# Sequence changes in a nanobody against tubulin-specific chaperone A

The target is tubulin-specific chaperone A from Sordariomycetes.

Target sequence: MAPSQLSIATGSVSRLVKEESYYRKELSQQKEKLAKEKQSLGPDADYNDNFMIKQMETAIHETERVFAPLRVKIDEAVRKLEEQLALSESNEHTSEEELKKANDALESAKKLQGDAEAAE

Starting nanobody, numbered sequentially along the chain: EVQLVESGGGLVKPGGSLRLSCAASGFTFRRSVNFWFRQAPGKEREFVSAIFYGDRKEYADSVKGRFTISRDNAKNSLYLQMNSLRAEDTAVYYCVTLEIGPSSPAVYWGQGTLVTVSS

Predicted complex (target, then binder):
């Protein structure tokens, strides 16, 4: 039995929101570690100290590169889900539970992205 | 309580233009996602265009470059400018609004306005 277009769109949003939340947490942890490492260095930091800082900065930049394409994917998934929700209003086959799951996925995407929906 | 009233439909020749309007009462467009859908005779309802929170706009591939959606929040009105009209654009056009609710979404459809593109 094939899942409905509404359920597919709901799942896509939910999965992508979880993925962004994971990377936001990872980035915060990486930045905290870098700040602590820099704070522990003296004015006479040697080559190995600077190499470690550079590796940490590289890891942060790699994590930061994830957000732009991920945000594009989330925006597309959210738009698709909103489209399916609008269509499902006239569809007697759509269950109350499917509507609730779709609504919850949209709320989680909005909450995660903070000011994205208020962009000016 | 919530009402969406479309206007501006009519008969137009291929290549012509029409401007559709949707007036809303009982809610505010600024806090909702707003759509134009259409339904040609004997066919399913079809996405045409949307304007999202933050004024971001999307279009179906079949209308990109010819149709422009806009919203006037002060007048609580949604618009669809349709240029370079084709026979395939003949349909009833619906204004649709989606609001995310506490436990379920609220979706409202207007009654539609007929657009006929014919020689």

All structures and binding outcomes here are computed predictions, and none has been measured in an assay.

(1) The first mutant carries p.Tyr53Pro in the binder's CDR2. The starting design, which serves as the baseline, cannot be placed reliably on the target, so Tyr53 has no assignable contacts. The mutant is expected to be a weaker binder. Its placement is also uncertain, and contacts cannot explain the decline.

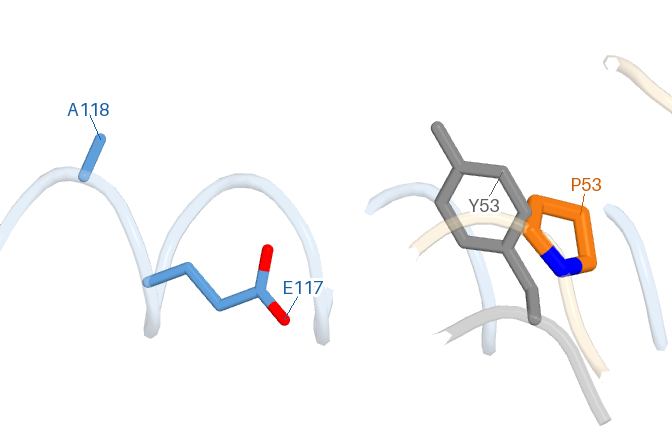
Binder change p.Tyr53Pro with target Glu117 and Ala118, showing the old side chain in gray, the new one in orange and target residues in blue. In every panel, a dashed line is a polar contact in that particular model; some don't hold up in repeat predictions, and the text doesn't count them.

(2) The change p.Tyr53Phe removes the hydroxyl from the same tyrosine, whose partners are unknown. A weaker binder than the baseline is expected. No dependable binding position emerges to suggest why.

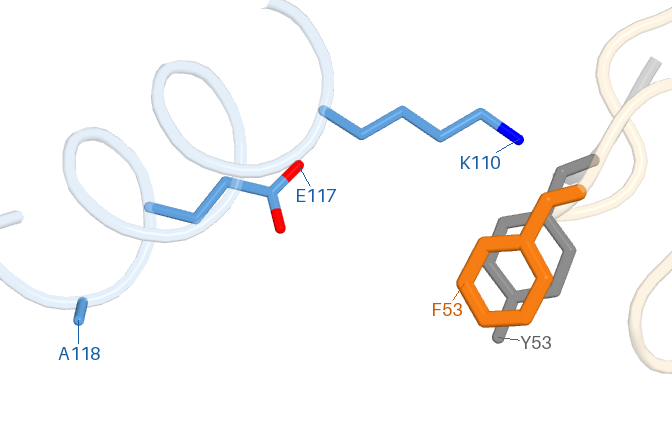
Binder change p.Tyr53Phe with target Lys110, Glu117 and Ala118.

(3) In CDR3, p.Pro105Phe puts a large aromatic side chain in place of a proline with no assignable contacts. Predicted binding weakens. This complex is also too uncertain to interpret, and the starting design remains the baseline.

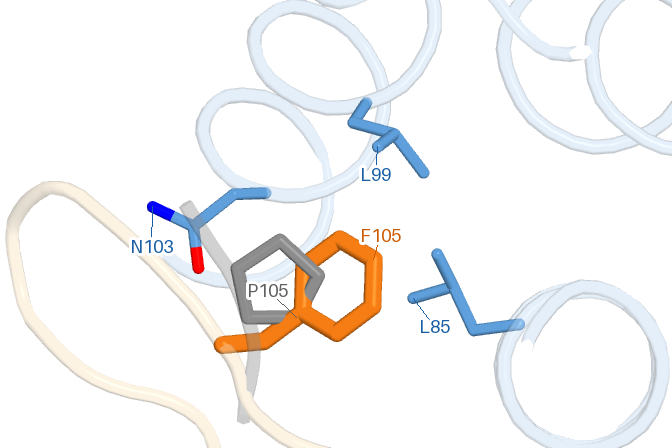
Binder change p.Pro105Phe with target Leu85, Leu99 and Asn103.

(4) In CDR1, p.Val33Thr replaces a valine that likewise has no defined partners. This mutant is expected to be a stronger binder and becomes the baseline. The nanobody now takes a defined position, with Thr33 resting against target Glu82 and hydrogen bonding to it. Threonine keeps the branched shape of valine, and its hydroxyl probably suits the carboxylate better than a methyl group does.

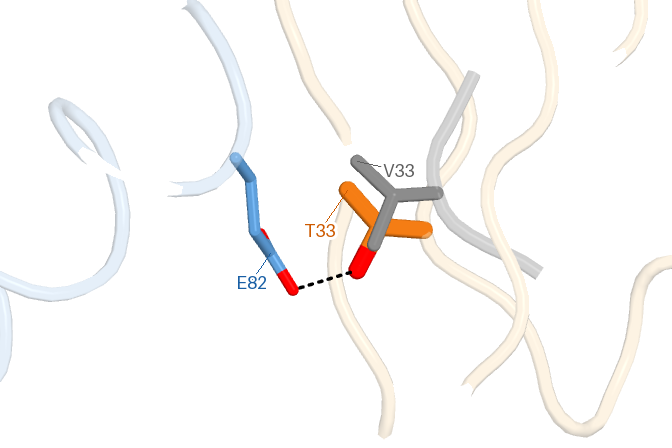
Binder change p.Val33Thr with target Glu82.

(5) The change p.Tyr53Phe is made on the Thr33 baseline, where Tyr53 has no consistent contact with the target. Expected binding is about the same, and the change is not kept. Phe53 lies against target Lys110, a contact that apparently adds little here.

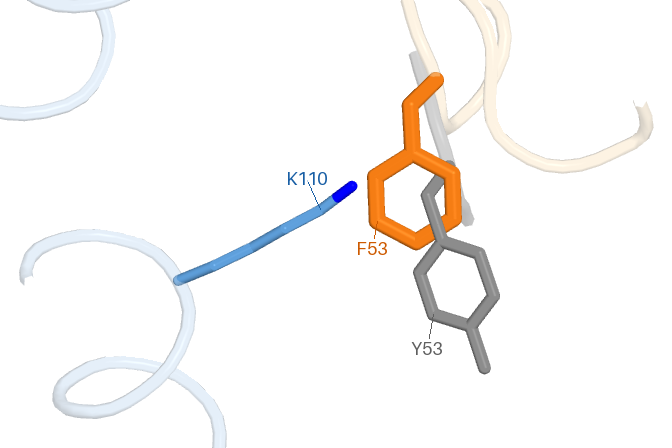
Binder change p.Tyr53Phe with target Lys110.

(6) The mutant p.Ile100Asp + p.Ser104Thr alters CDR3, where Ile100 packs against target Leu106 and Glu107 and Ser104 grazes target Asn103. It is expected to be a much weaker binder, and it cannot be placed reliably. Aspartate may both forfeit nonpolar packing and repel Glu107, although its effect cannot be separated from that of Thr104.

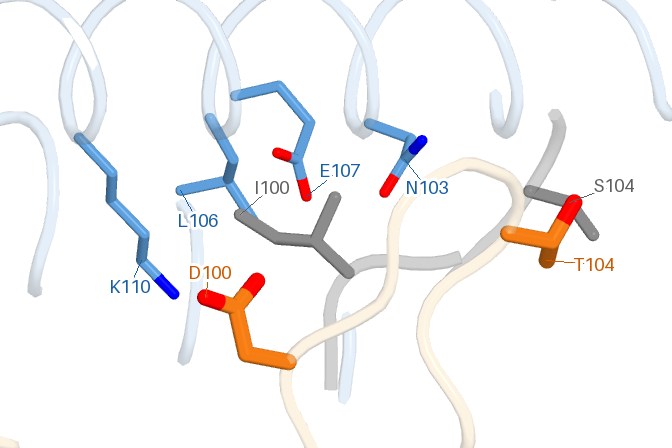
Binder changes p.Ile100Asp + p.Ser104Thr with target Asn103, Leu106, Glu107 and Lys110.

(7) In CDR2, p.Gly54Phe + p.Glu58Gln replaces a glycine with no consistent contact and a glutamate that lies against target Arg79. A much stronger binder is expected, and both changes enter the baseline. Phe54 meets target Gln113, Gly114 and Glu117. Gln58 stays against Arg79 and hydrogen bonds to it and to the backbone of target Asp75. Elsewhere, binder Arg56 gains contact with target Arg71, and binder Trp109 with target Leu87. The added aromatic surface and a neutral amide beside an acidic stretch of helix may both help, but neither is tested alone.

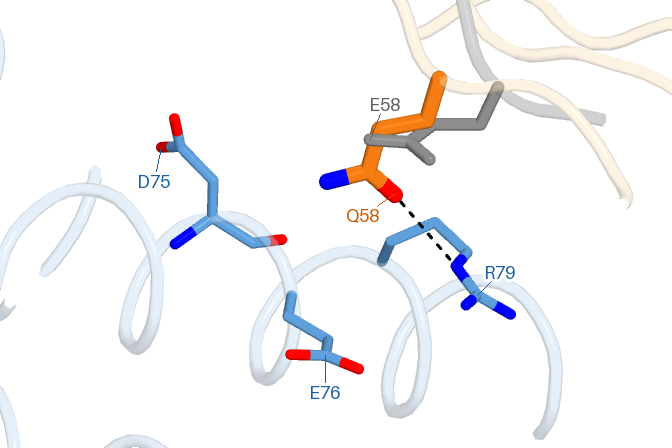
Binder change p.Glu58Gln with target Asp75, Glu76 and Arg79.

(8) The pair p.Thr33Ile + p.Gln58Lys replaces two hydrogen-bonding residues: Thr33 bonds to target Glu82, and Gln58 to target Asp75 and Arg79. The mutant is expected to bind much more weakly and has no dependable position. Isoleucine lacks the hydroxyl, and lysine would bring positive charge near Arg79, so either could be responsible.

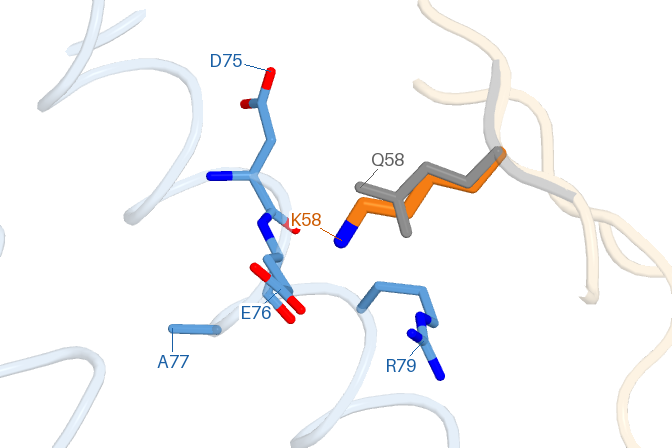
Binder change p.Gln58Lys, with the mutant laid onto the baseline pose beside target Asp75, Glu76, Ala77 and Arg79.

(9) In p.Tyr53Pro + p.Gln58Lys, the outgoing tyrosine touches target Lys110 and the glutamine bonds to target Asp75 and Arg79. The prediction is a much weaker binder. The nanobody sits differently, with Pro53 making no consistent contact and Lys58 only brushing target Thr58. Proline may distort CDR2, and lysine may disrupt the glutamine's hydrogen bonds.

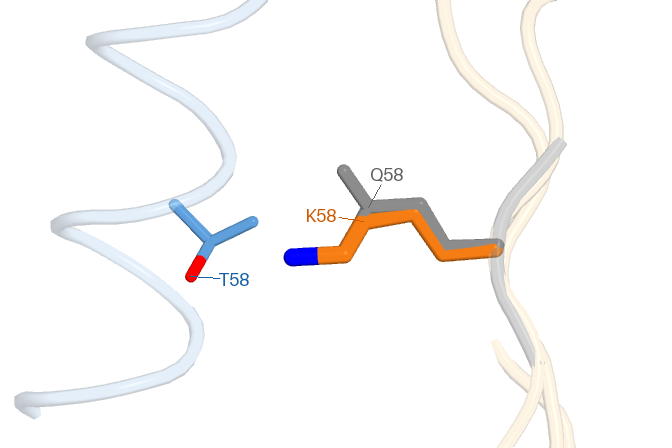
Binder change p.Gln58Lys, with the baseline binder laid onto the mutant's pose beside target Thr58.

(10) The CDR2 change p.Arg56Val removes an arginine that forms a salt bridge with target Asp75 and lies against the similarly charged target Arg71. This mutant is expected to be a weaker binder. Val56 scarcely reaches Asp75, and binder Trp109 loses contact with target Leu87. On this baseline, valine seems to offer too little packing to make up for the salt bridge.

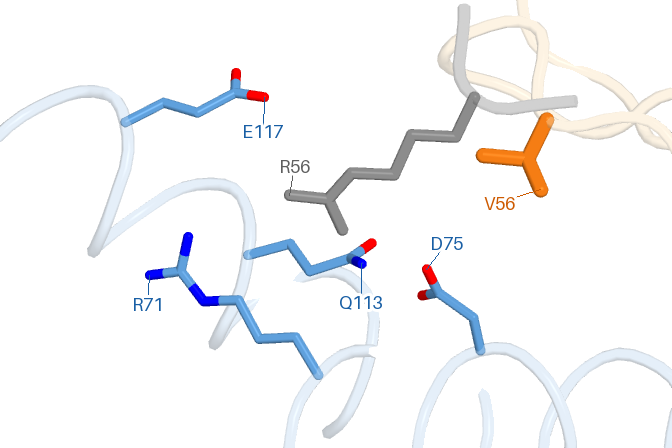
Binder change p.Arg56Val with target Arg71, Asp75, Gln113 and Glu117.

(11) The change p.Tyr53Phe is now made where Tyr53 already rests on target Lys110. Predicted binding is essentially unchanged, and the baseline stands. Phe53 makes the same contact, which suggests that the hydroxyl matters little in this setting.

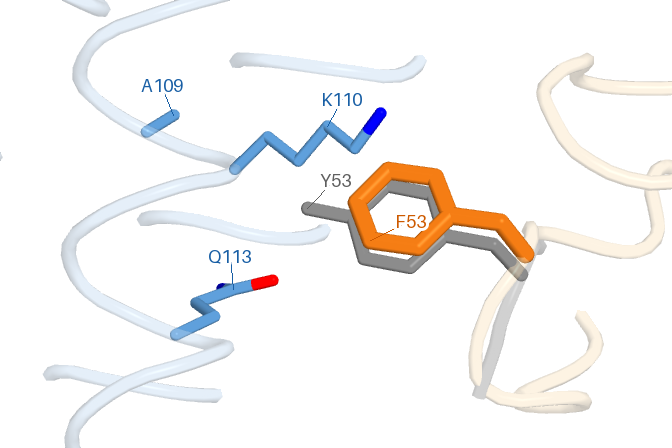
Binder change p.Tyr53Phe with target Ala109, Lys110 and Gln113.

(12) In CDR3, p.Pro105Glu replaces a proline seated on target Leu85, Leu99 and Asn103. A much weaker binder is expected, and its position cannot be assigned with confidence. A carboxylate is probably a poor match for the two leucines, and the loop may also depend on the rigidity of proline.

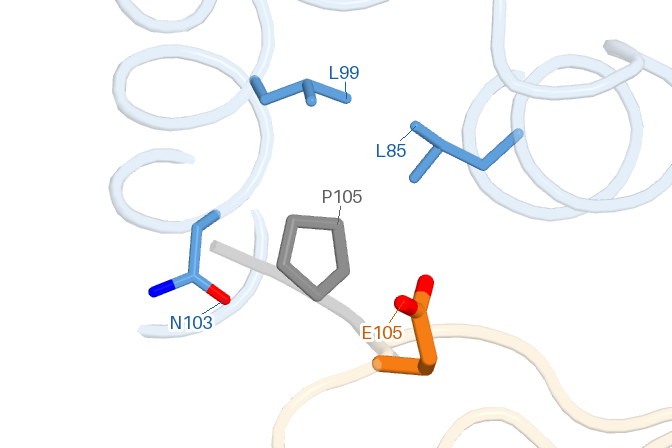
Binder change p.Pro105Glu, with the mutant laid onto the baseline pose beside target Leu85, Leu99 and Asn103.

(13) The mutant p.Tyr53Trp + p.Leu98Arg enlarges the ring that touches target Lys110 and replaces a CDR3 leucine packed against target Glu82 and Leu85. It is expected to be a much weaker binder and has no reliable placement. Arginine could in principle pair with Glu82, but its length and charge may not fit beside Leu85. The bulk of tryptophan may also contribute.

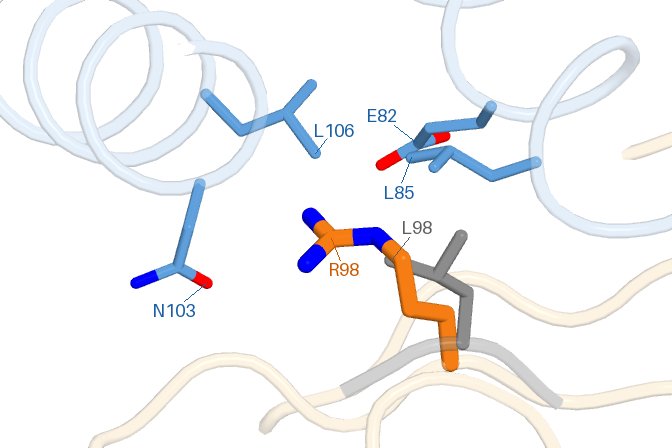
Binder change p.Leu98Arg, with the mutant laid onto the baseline pose beside target Glu82, Leu85, Asn103 and Leu106.

(14) The change p.Arg56Asp reverses the charge of the residue that pairs with target Asp75 and touches target Arg71. Expected binding is much weaker. Asp56 forms a salt bridge with target Arg79 but sits near the negative Asp75. Binder Phe35 gains contact with target Glu83 and Ala86, and binder Val107 with target Glu89, while binder Phe37, Phe47 and Phe54 lose target Glu83, Arg79 and Gly114, respectively. Repulsion and disturbed packing probably outweigh the new salt bridge.

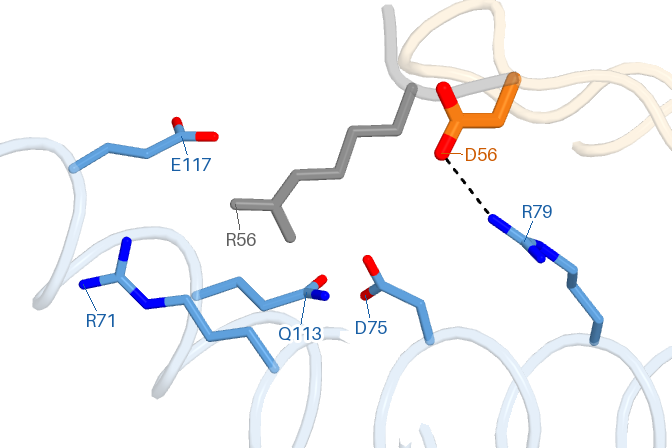
Binder change p.Arg56Asp with target Arg71, Asp75, Arg79, Gln113 and Glu117.

(15) With p.Arg56Gly, the side chain that contacts target Arg71 and Asp75 is removed altogether. The mutant is expected to be a weaker binder. Gly56 only grazes target Arg79, and the same three phenylalanine contacts disappear as in mutant 14. Binder Phe35 gains target Glu83 and Ala86, and binder Phe54 gains target Asp75, but these additions apparently fail to offset the losses.

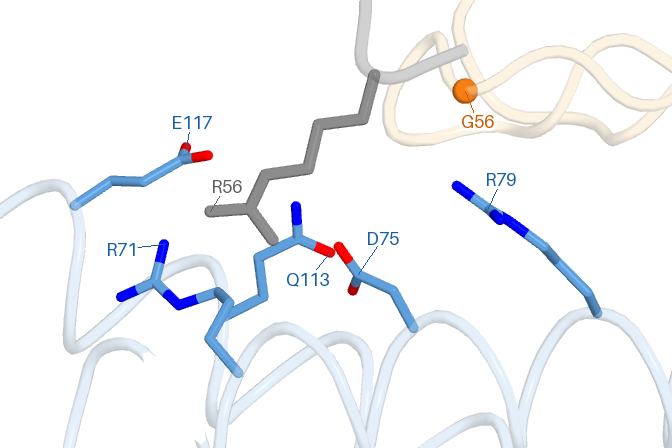
Binder change p.Arg56Gly with target Arg71, Asp75, Arg79, Gln113 and Glu117.

(16) The pair p.Phe52Val + p.Tyr53Phe alters CDR2 neighbors that touch target Arg79 and Lys110, respectively. A stronger binder is expected, and this mutant replaces mutant 7 as the baseline. Val52 contacts target Asp75 and Arg79, while Phe53 reaches target Val78, Leu106, Ala109 and Lys110. Binder Phe35 also gains target Glu83, and binder Val107 gains target Glu89. Because p.Tyr53Phe alone is neutral in mutant 11, the gain appears to need Val52, whose smaller size may let the adjacent ring settle onto nonpolar surface.

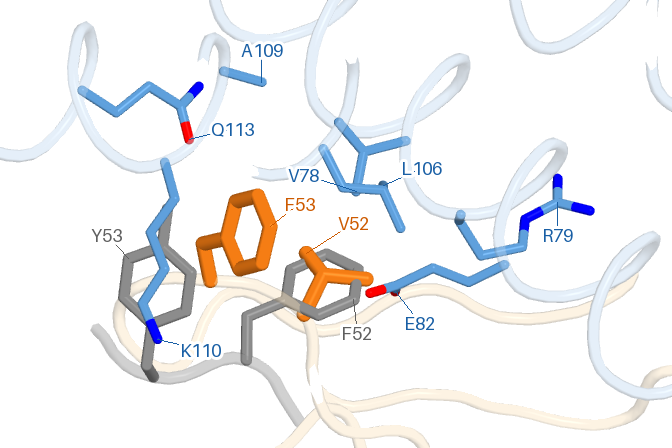
Binder changes p.Phe52Val + p.Tyr53Phe with target residues including Val78, Arg79, Leu106, Ala109 and Lys110.

(17) The change p.Arg56Val is made on this baseline, where Arg56 forms salt bridges with target Asp75 and Glu117, hydrogen bonds to target Gln113 and lies against the positive target Arg71. The mutant is expected to be a stronger binder and becomes the baseline. Val56 packs against target Val72 and Asp75 and makes a backbone hydrogen bond to Asp75. Binder Arg31 and Phe53 gain backbone hydrogen bonds to target Lys110 and Asp75, respectively, and binder Val52 reaches target Val78. Binder Phe54, Pro105 and Val107 lose their respective contacts with target Gly114, Leu99 and Glu89. Only positions 52 and 53 differ from mutant 10, so those changes probably let the loop sit where valine can pack usefully.

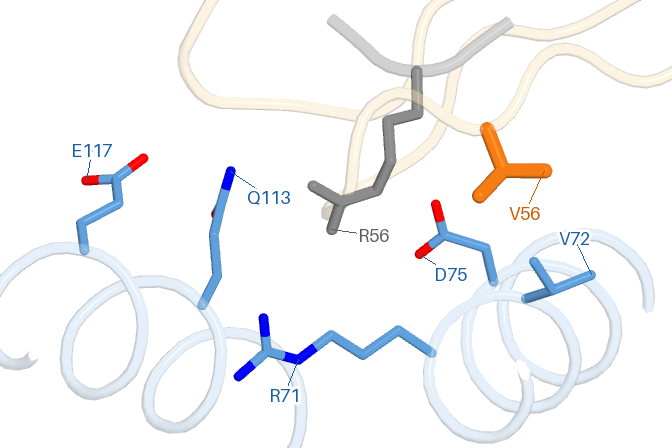
Binder change p.Arg56Val with target Arg71, Val72, Asp75, Gln113 and Glu117.

(18) In p.Phe54Leu + p.Gln58Lys, the outgoing phenylalanine contacts target Arg71, Ile74, Asp75, Leu112 and Gln113, with a backbone hydrogen bond to Asp75. The glutamine bonds to target Asp75 and Arg79 and touches target Glu76. This mutant is expected to be a much weaker binder. Leu54 touches only target Glu117, and Lys58 lies against Arg79 without the hydrogen bonds. Binder Arg31, Phe35 and Val52 lose contacts, while binder Thr33, Pro105 and Val107 gain others. CDR2 appears to lose its seating, though the two changes cannot be separated.

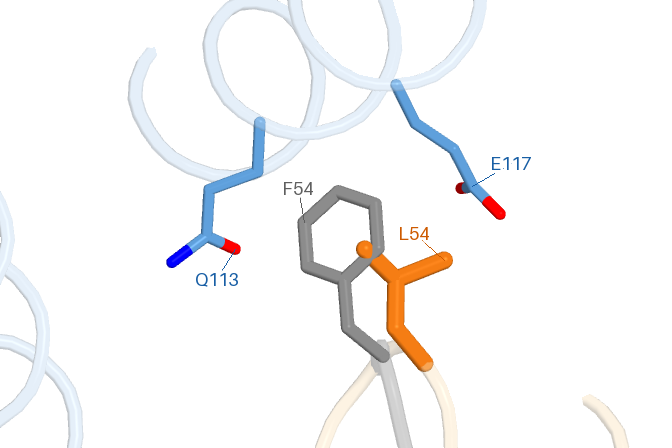
Binder change p.Phe54Leu, with the baseline binder laid onto the mutant's pose beside target Gln113 and Glu117.

The best design is mutant 17, which carries p.Val33Thr + p.Phe52Val + p.Tyr53Phe + p.Gly54Phe + p.Arg56Val + p.Glu58Gln. Its interface is predicted with confidence, and it is expected to be a much stronger binder than the starting design.

Final sequence: EVQLVESGGGLVKPGGSLRLSCAASGFTFRRSTNFWFRQAPGKEREFVSAIVFFDVKQYADSVKGRFTISRDNAKNSLYLQMNSLRAEDTAVYYCVTLEIGPSSPAVYWGQGTLVTVSS

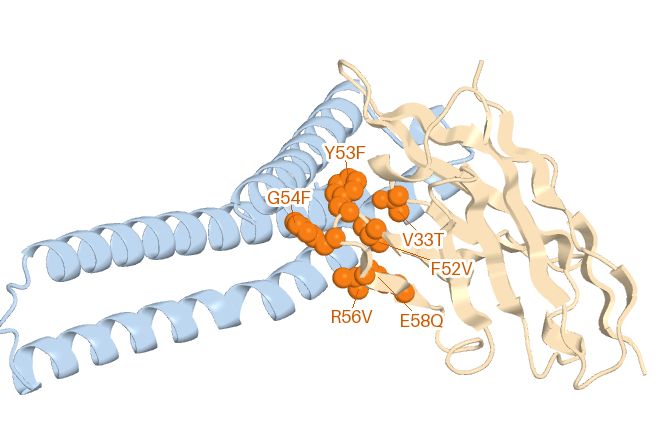
The final complex, with the target in pale blue, the binder in pale orange and side chains that differ from the start as orange spheres.

The predictions favor a binder that combines nonpolar packing with neutral hydrogen-bonding groups along the target's helices. In CDR2, they favor phenylalanines at 53 and 54, the first against target Val78 and Ala109 and the second against target Ile74 and Leu112. Compact valines flank them at 52 and 56, and the loop's backbone hydrogen bonds to target Asp75. Valine at 56 is favored only once Val52 and Phe53 are present; before that, arginine does better than valine, glycine or aspartate.

The favored polar groups are a small hydroxyl at binder position 33 for target Glu82 and an amide at 58 for target Asp75 and Arg79. In CDR3, nonpolar Leu98, Ile100 and Pro105 cover the surface around target Leu85 and Leu106. Binder Phe35, Phe37, Phe47, Val107 and Trp109 add packing between target Arg79 and Leu87, although these positions are untested.

The predictions disfavor acidic side chains at binder positions 56 and 105, and proline at 53. Lysine at 58, arginine at 98, aspartate at 100, isoleucine at 33, tryptophan at 53 and leucine at 54 also warrant caution, but each appears only alongside another change, so its own cost is uncertain.